The target is the DNA-binding transcriptional regulator BolA from Pseudomonadota.

Target sequence: MNAQLTPDQMRAVLQQAFAPTLLEIIDDEKQHASHAHHGAGHFRLMIRSPAFQGKTRIQMHRMIYAALEPYLGNGIHALSIDAKGSSDA

Starting minibinder: NRKARRLVRLFRRTIRMVRRHSGRRARRIDRLLRRLMRLVRAQGESGAGEADNEIEVTPEMQSYIDQLYELMEYVEDSDLFNAMFFVLRLL

All structures and binding outcomes here are computed predictions, not measurements.

## Trial 1: Arg89Asn

Arg89, on helix 4 of the binder, lies against the target's Tyr65 and forms a salt bridge with the target's Glu69. In simulations of the complex, the Arg89Asn variant is predicted to bind more favorably than the starting design. It becomes the template, the best design so far, on which further substitutions are made.

Asn89 keeps the Tyr65 contact and gives up the salt bridge. That charge pair may be worth little once the cost of desolvating and ordering a long arginine is paid.

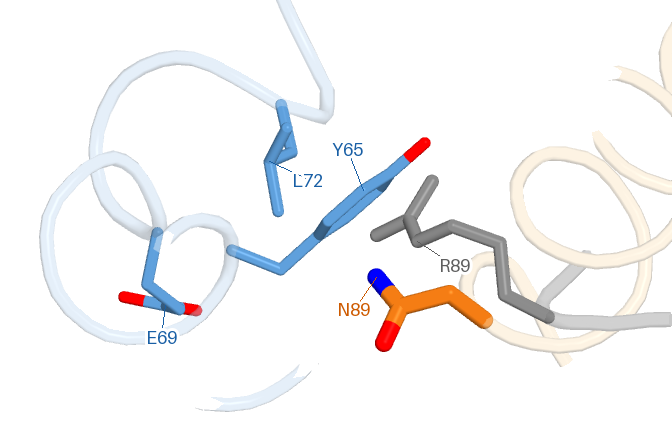
Arg89Asn beside target Tyr65, Glu69 and Leu72, with the old side chain in gray, the new one in orange and target residues in blue. Here and below, any dashes link polar atoms that lie close in one sampled model; the text goes by what most predictions agree on, which may be fewer bonds.

## Trial 2: Asn82Gln

The binder's Asn82, also on helix 4, hydrogen-bonds to target His61 and the backbone of target Ile81, and rests against target Ser80. Predicted binding of the Asn82Gln variant falls short of the template's, so Asn82 stays.

Gln82 keeps the backbone hydrogen bond and touches Ser80 and Ile81, but loses the bond to His61. The amide group is the same, which suggests that the extra methylene makes it harder to seat here.

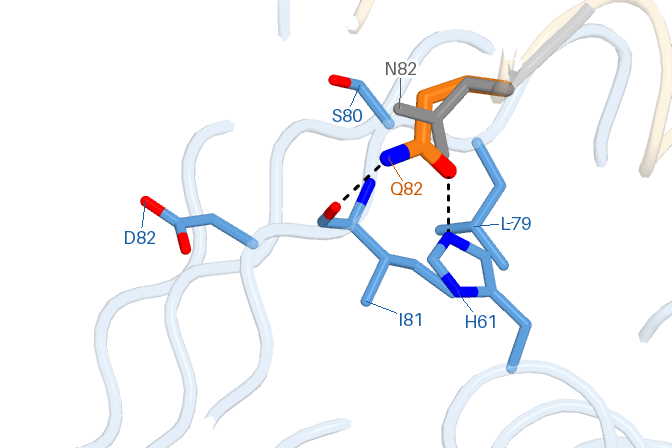
Asn82Gln with target His61, Leu79, Ser80, Ile81 and Asp82.

## Trial 3: Glu73Asp/Phe85Trp

Glu73 on binder helix 3 only grazes target Arg57, while Phe85 on helix 4 sits against the target helix bearing His61, Arg62 and Tyr65. The predicted affinity of Glu73Asp/Phe85Trp sinks far below the template's, and both substitutions are dropped.

The variant cannot be placed reliably on the target, so there are no new contacts to read. The bulkier indole may not fit against that helix, although its effect is not separated from that of Asp73.

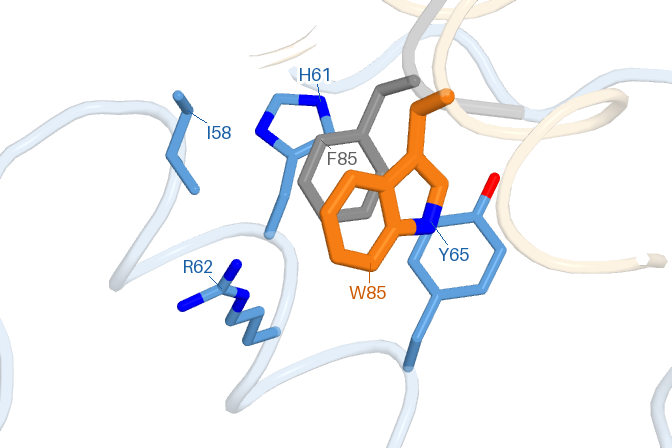
Phe85Trp with target Ile58, His61, Arg62 and Tyr65.

## Trial 4: Phe81Tyr/Asn82Tyr

Phe81 on binder helix 4 nestles against target Arg57, Ile58 and His61, and its neighbor Asn82 bonds to target His61 and the Ile81 backbone. Phe81Tyr/Asn82Tyr is modelled as a much weaker binder than the template and is set aside.

No dependable complex emerges. A hydroxyl at position 81 could be costly to bury, and a large ring at 82 could disrupt the small amide's hydrogen bonding. Either might account for the loss.

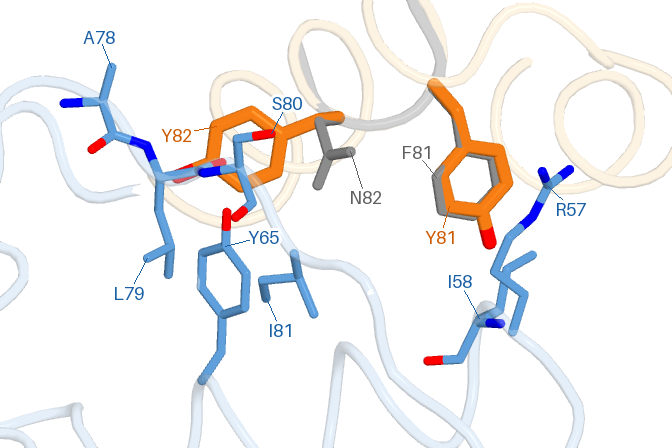
Phe81Tyr/Asn82Tyr laid onto the template's pose, with target Arg57, Ile58, Tyr65 and Ala78 through Ile81.

## Trial 5: Leu90Val

Leu90, near the end of binder helix 4, has no persistent contact with the target. Leu90Val is predicted to make binding neither appreciably tighter nor looser, and the template keeps leucine.

Val90 makes no lasting contact either. Exchanging two aliphatic residues at the edge of the interface presumably changes little that the target senses.

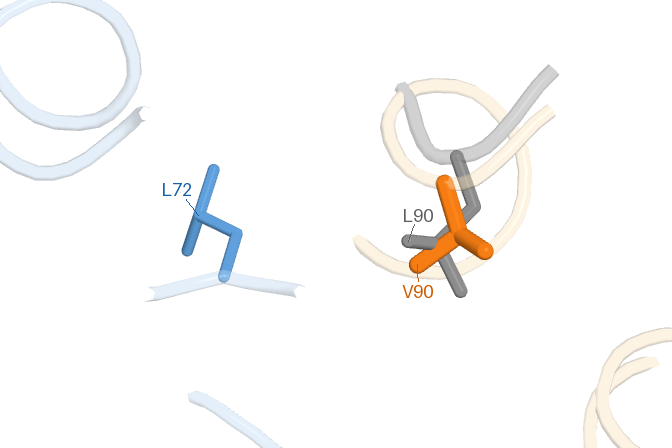
Leu90Val with target Leu72.

## Trial 6: Asn82Leu/Phe86Leu

This trial changes the binder's hydrogen-bonding Asn82 together with Phe86, one helical turn along, which touches target Tyr65, Ile76, His77, Ala78 and Leu79. Asn82Leu/Phe86Leu is predicted to hinder binding severely, so the template stands.

The binder's position on the target becomes uncertain. Leucine at 82 is about the size of asparagine but cannot form side-chain hydrogen bonds, and at 86 it offers less surface than the ring. Both losses may contribute.

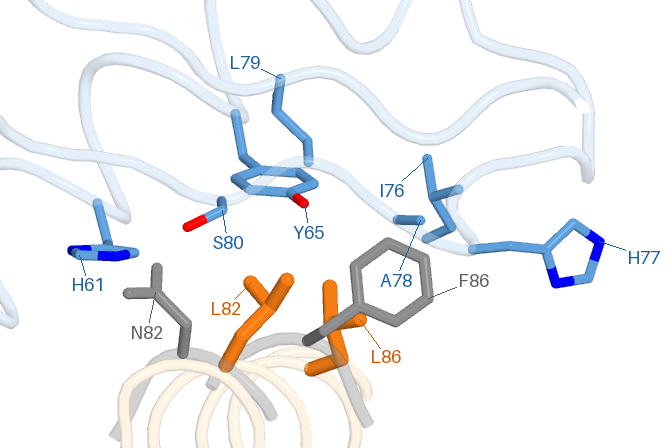
Asn82Leu/Phe86Leu with target His61, Tyr65 and Ile76 through Ser80.

## Trial 7: Phe86Val/Asn89Val

The binder's Phe86 and Asn89 both touch target Tyr65, and Phe86 also reaches the target's loop and strand from Ile76 to Leu79. Phe86Val/Asn89Val is computed to bind far less favorably than the template and is not kept.

Val86 touches only Ile76, and Val89 has no regular partner, so neither holds Tyr65. Valine is probably too short to span this surface, and two beta-branched residues may also destabilize helix 4.

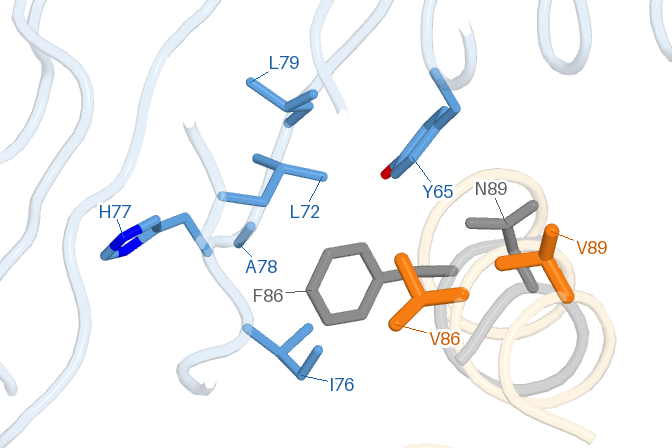
Phe86Val/Asn89Val with target Tyr65, Leu72 and Ile76 through Leu79.

## Trial 8: Tyr69Gln/Phe81Leu

Tyr69 on binder helix 3 leans on target Ile58, which the binder's Phe81 also contacts along with target Arg57 and His61. In computed binding, Tyr69Gln/Phe81Leu underperforms the template by a wide margin, and neither substitution is retained.

There is no trustworthy bound structure to inspect. Removing both aromatic rings around Ile58 plausibly strips away nonpolar packing, but the trial cannot say which ring matters more.

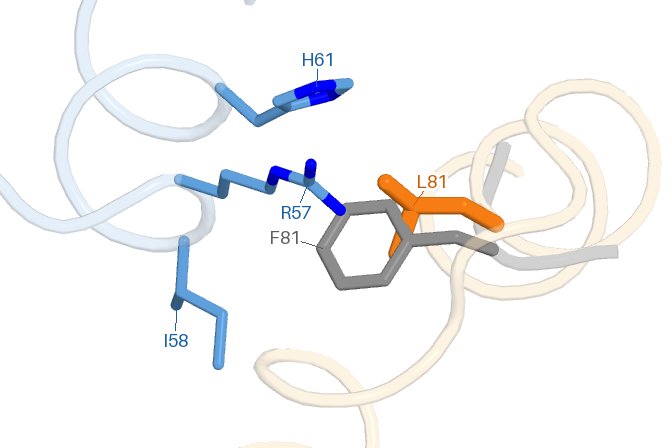
Phe81Leu with target Arg57, Ile58 and His61.

## Trial 9: Phe85Leu/Phe86Met

The binder's Phe85 covers target His61, Arg62 and Tyr65, while Phe86 bridges from Tyr65 to the target's loop and strand. The expected affinity of Phe85Leu/Phe86Met drops far below that of the template, which is unchanged.

The model finds no convincing way to dock this variant. Both replacements are hydrophobic, so nonpolar character alone seems insufficient, and shape probably matters at one or both positions.

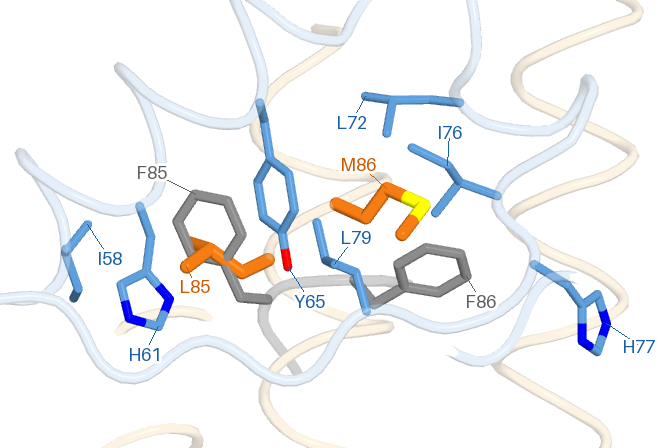
Phe85Leu/Phe86Met with target Ile58, His61, Tyr65, Leu72, Ile76, His77 and Leu79.

## Trial 10: Tyr69Ile

Here the binder's Tyr69, which rests on target Ile58, is changed alone. The Tyr69Ile variant is predicted to bind about as strongly as the template, and tyrosine stays.

Ile69 just brushes target Ile58 and Arg62. Since a lighter contact costs so little, the ring at 69 appears dispensable. That points toward Phe81Leu as the problem in trial 8, though a polar glutamine at 69 need not behave like isoleucine.

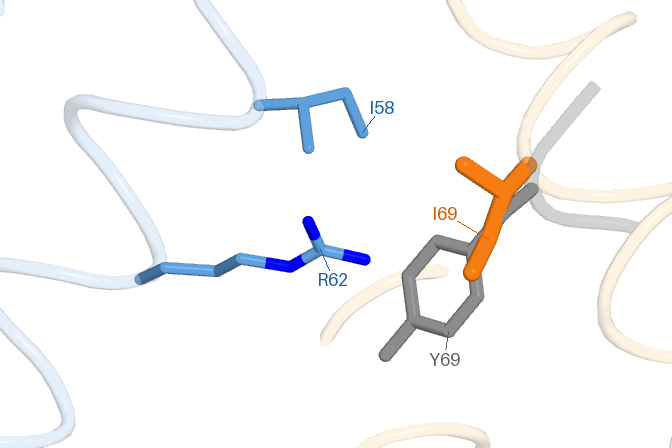
Tyr69Ile with target Ile58 and Arg62.

## Trial 11: Phe86Gly

Phe86Gly removes the binder side chain that contacts target Tyr65 and Ile76 through Leu79. It is predicted to make the binder looser than the template, so Phe86 remains.

Gly86 has no sustained contact with the target. This single substitution shows that phenylalanine contributes, probably through packing and perhaps by supporting the helix better than glycine. The loss is milder than in the double substitutions involving position 86, which suggests that the accompanying changes there carry costs of their own.

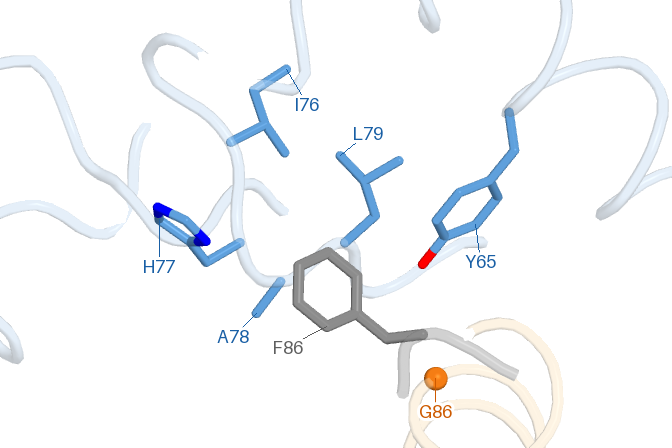
Phe86Gly with target Tyr65, Ile76, His77, Ala78 and Leu79.

## Trial 12: Glu73Asp/Phe81Val

The binder's Glu73 has only a glancing contact with target Arg57, whereas Phe81 lies against Arg57, Ile58 and His61 of the target. Glu73Asp/Phe81Val greatly hinders modelled binding and is discarded.

No well-defined binding mode results. A short, branched valine probably cannot cover what the ring covers. Changes to Phe81 have now accompanied large losses in trials 4, 8 and 12, although always alongside a second substitution.

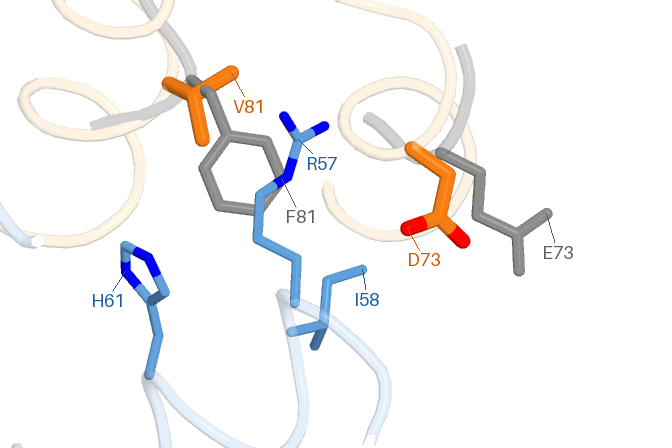
Glu73Asp/Phe81Val with target Arg57, Ile58 and His61.

## Trial 13: Arg13Gly/Phe85Trp

Arg13 on binder helix 1 has no stable target contact in the template, while Phe85 presses on target His61, Arg62 and Tyr65. The Arg13Gly/Phe85Trp variant is expected to bind much less favorably than the template and is not carried forward.

Its placement is too uncertain to assign contacts. Trp85 has now fared poorly with two different partners, which strengthens the inference that it is too bulky. Glycine could also be weakening helix 1.

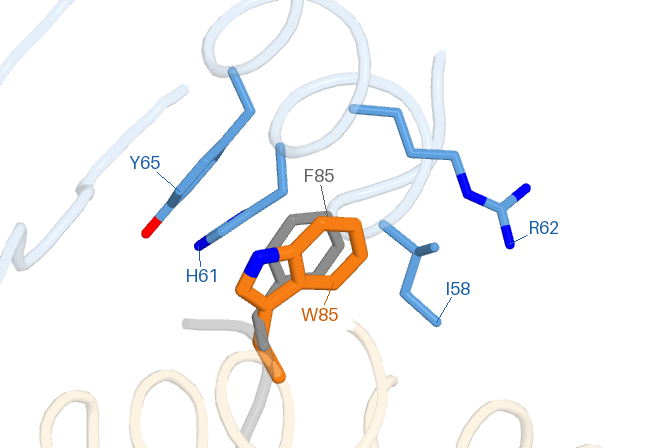
Phe85Trp with target Ile58, His61, Arg62 and Tyr65.

## Trial 14: Arg6Gly/Phe85Leu

Arg6 on binder helix 1 hydrogen-bonds to the backbone of Ile76 in the target loop, and Phe85 faces target His61, Arg62 and Tyr65. Predicted binding of Arg6Gly/Phe85Leu trails far behind the template's, so both original residues stay.

Again the complex is poorly defined. Glycine cannot supply arginine's bond to the loop, and leucine's forked end may sit badly where a flat ring lay. Trial 9 is consistent with that reading, but neither trial isolates Leu85.

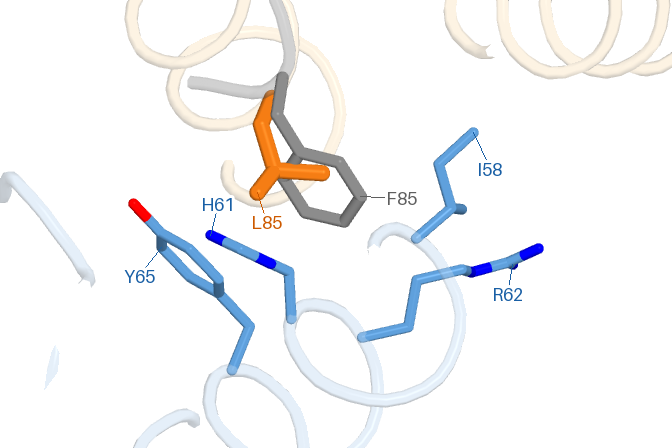
Phe85Leu with target Ile58, His61, Arg62 and Tyr65.

## Trial 15: His21Val/Phe85Met

His21 lies in a binder loop with no consistent target contact, and Phe85 again starts against target His61, Arg62 and Tyr65. The predicted affinity of His21Val/Phe85Met rises far above the template's. This variant becomes the new template.

Met85 touches His61 and Tyr65 but not Arg62, and Val21 has no regular target partner. Elsewhere, binder Arg6 gains a hydrogen bond to the backbone of target Leu72, and binder Leu90 now packs against that same leucine. Binder Asn82 loses its bond to His61, so that bond is evidently not essential.

Flexible, unbranched methionine may adapt to the target helix in a way that the rings and leucine cannot, letting the binder settle toward Leu72. Its location makes it the likelier cause, but Val21 could act through the binder's fold, and neither is tested alone.

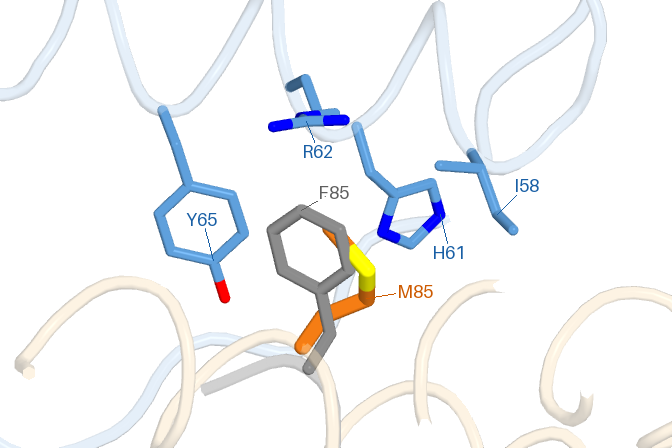
Phe85Met with target Ile58, His61, Arg62 and Tyr65.

## Trial 16: Asn89Met

In the new template, the binder's Asn89 still sits against target Tyr65. The Asn89Met variant is computed to be neither clearly stronger nor weaker as a binder, so Asn89 is kept.

Met89 also contacts Tyr65. A small polar residue and a longer nonpolar one perform similarly, suggesting that this contact does not depend on the amide.

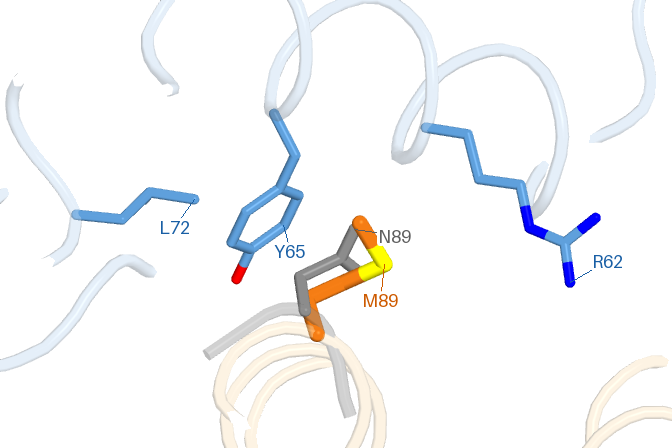
Asn89Met with target Arg62, Tyr65 and Leu72.

## The final design and what BolA favors

The best design is the trial 15 template, which carries His21Val/Phe85Met/Arg89Asn relative to the start. It is predicted to bind far better than the starting design, with a confidently modelled interface.

Final sequence: NRKARRLVRLFRRTIRMVRRVSGRRARRIDRLLRRLMRLVRAQGESGAGEADNEIEVTPEMQSYIDQLYELMEYVEDSDLFNAMMFVLNLL

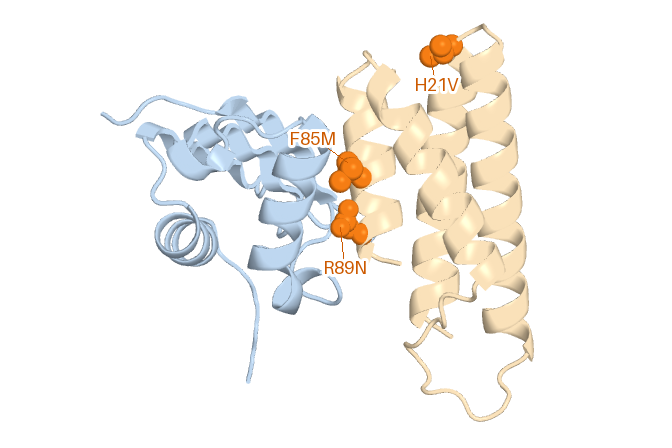
The whole final complex, with the target in pale blue, the binder in pale orange and the His21Val/Phe85Met/Arg89Asn side chains as orange spheres.

The predictions favor an interface carried by binder helix 4, which spans the target's helical face and the neighboring loop and strand. They favor phenylalanine at 81 against target Arg57, Ile58 and His61, and another at 86 against target Tyr65 and Ile76 through Leu79. Position 82 does best with a short amide that bonds to the backbone of target Ile81. Position 85 does best with flexible methionine against target His61 and Tyr65, as tested together with Val21. At 89, uncharged asparagine or methionine serves against target Tyr65, with no need for a salt bridge.

Around this core, binder Arg6 bonds to the backbone of target Leu72, Gly73 and Ile76, and the backbone of binder Met72 and Val75 holds target Arg57. Binder Tyr69 and Leu90 add packing, although both tolerate a smaller aliphatic residue in the earlier template.

The predictions disfavor lengthening the amide at binder position 82 or removing the side chain at 86. On the less certain evidence of paired substitutions, they also argue against tryptophan or leucine at 85, tyrosine or smaller aliphatic residues at 81, leucine or tyrosine at 82, aliphatic replacements at 86, and valine at 89.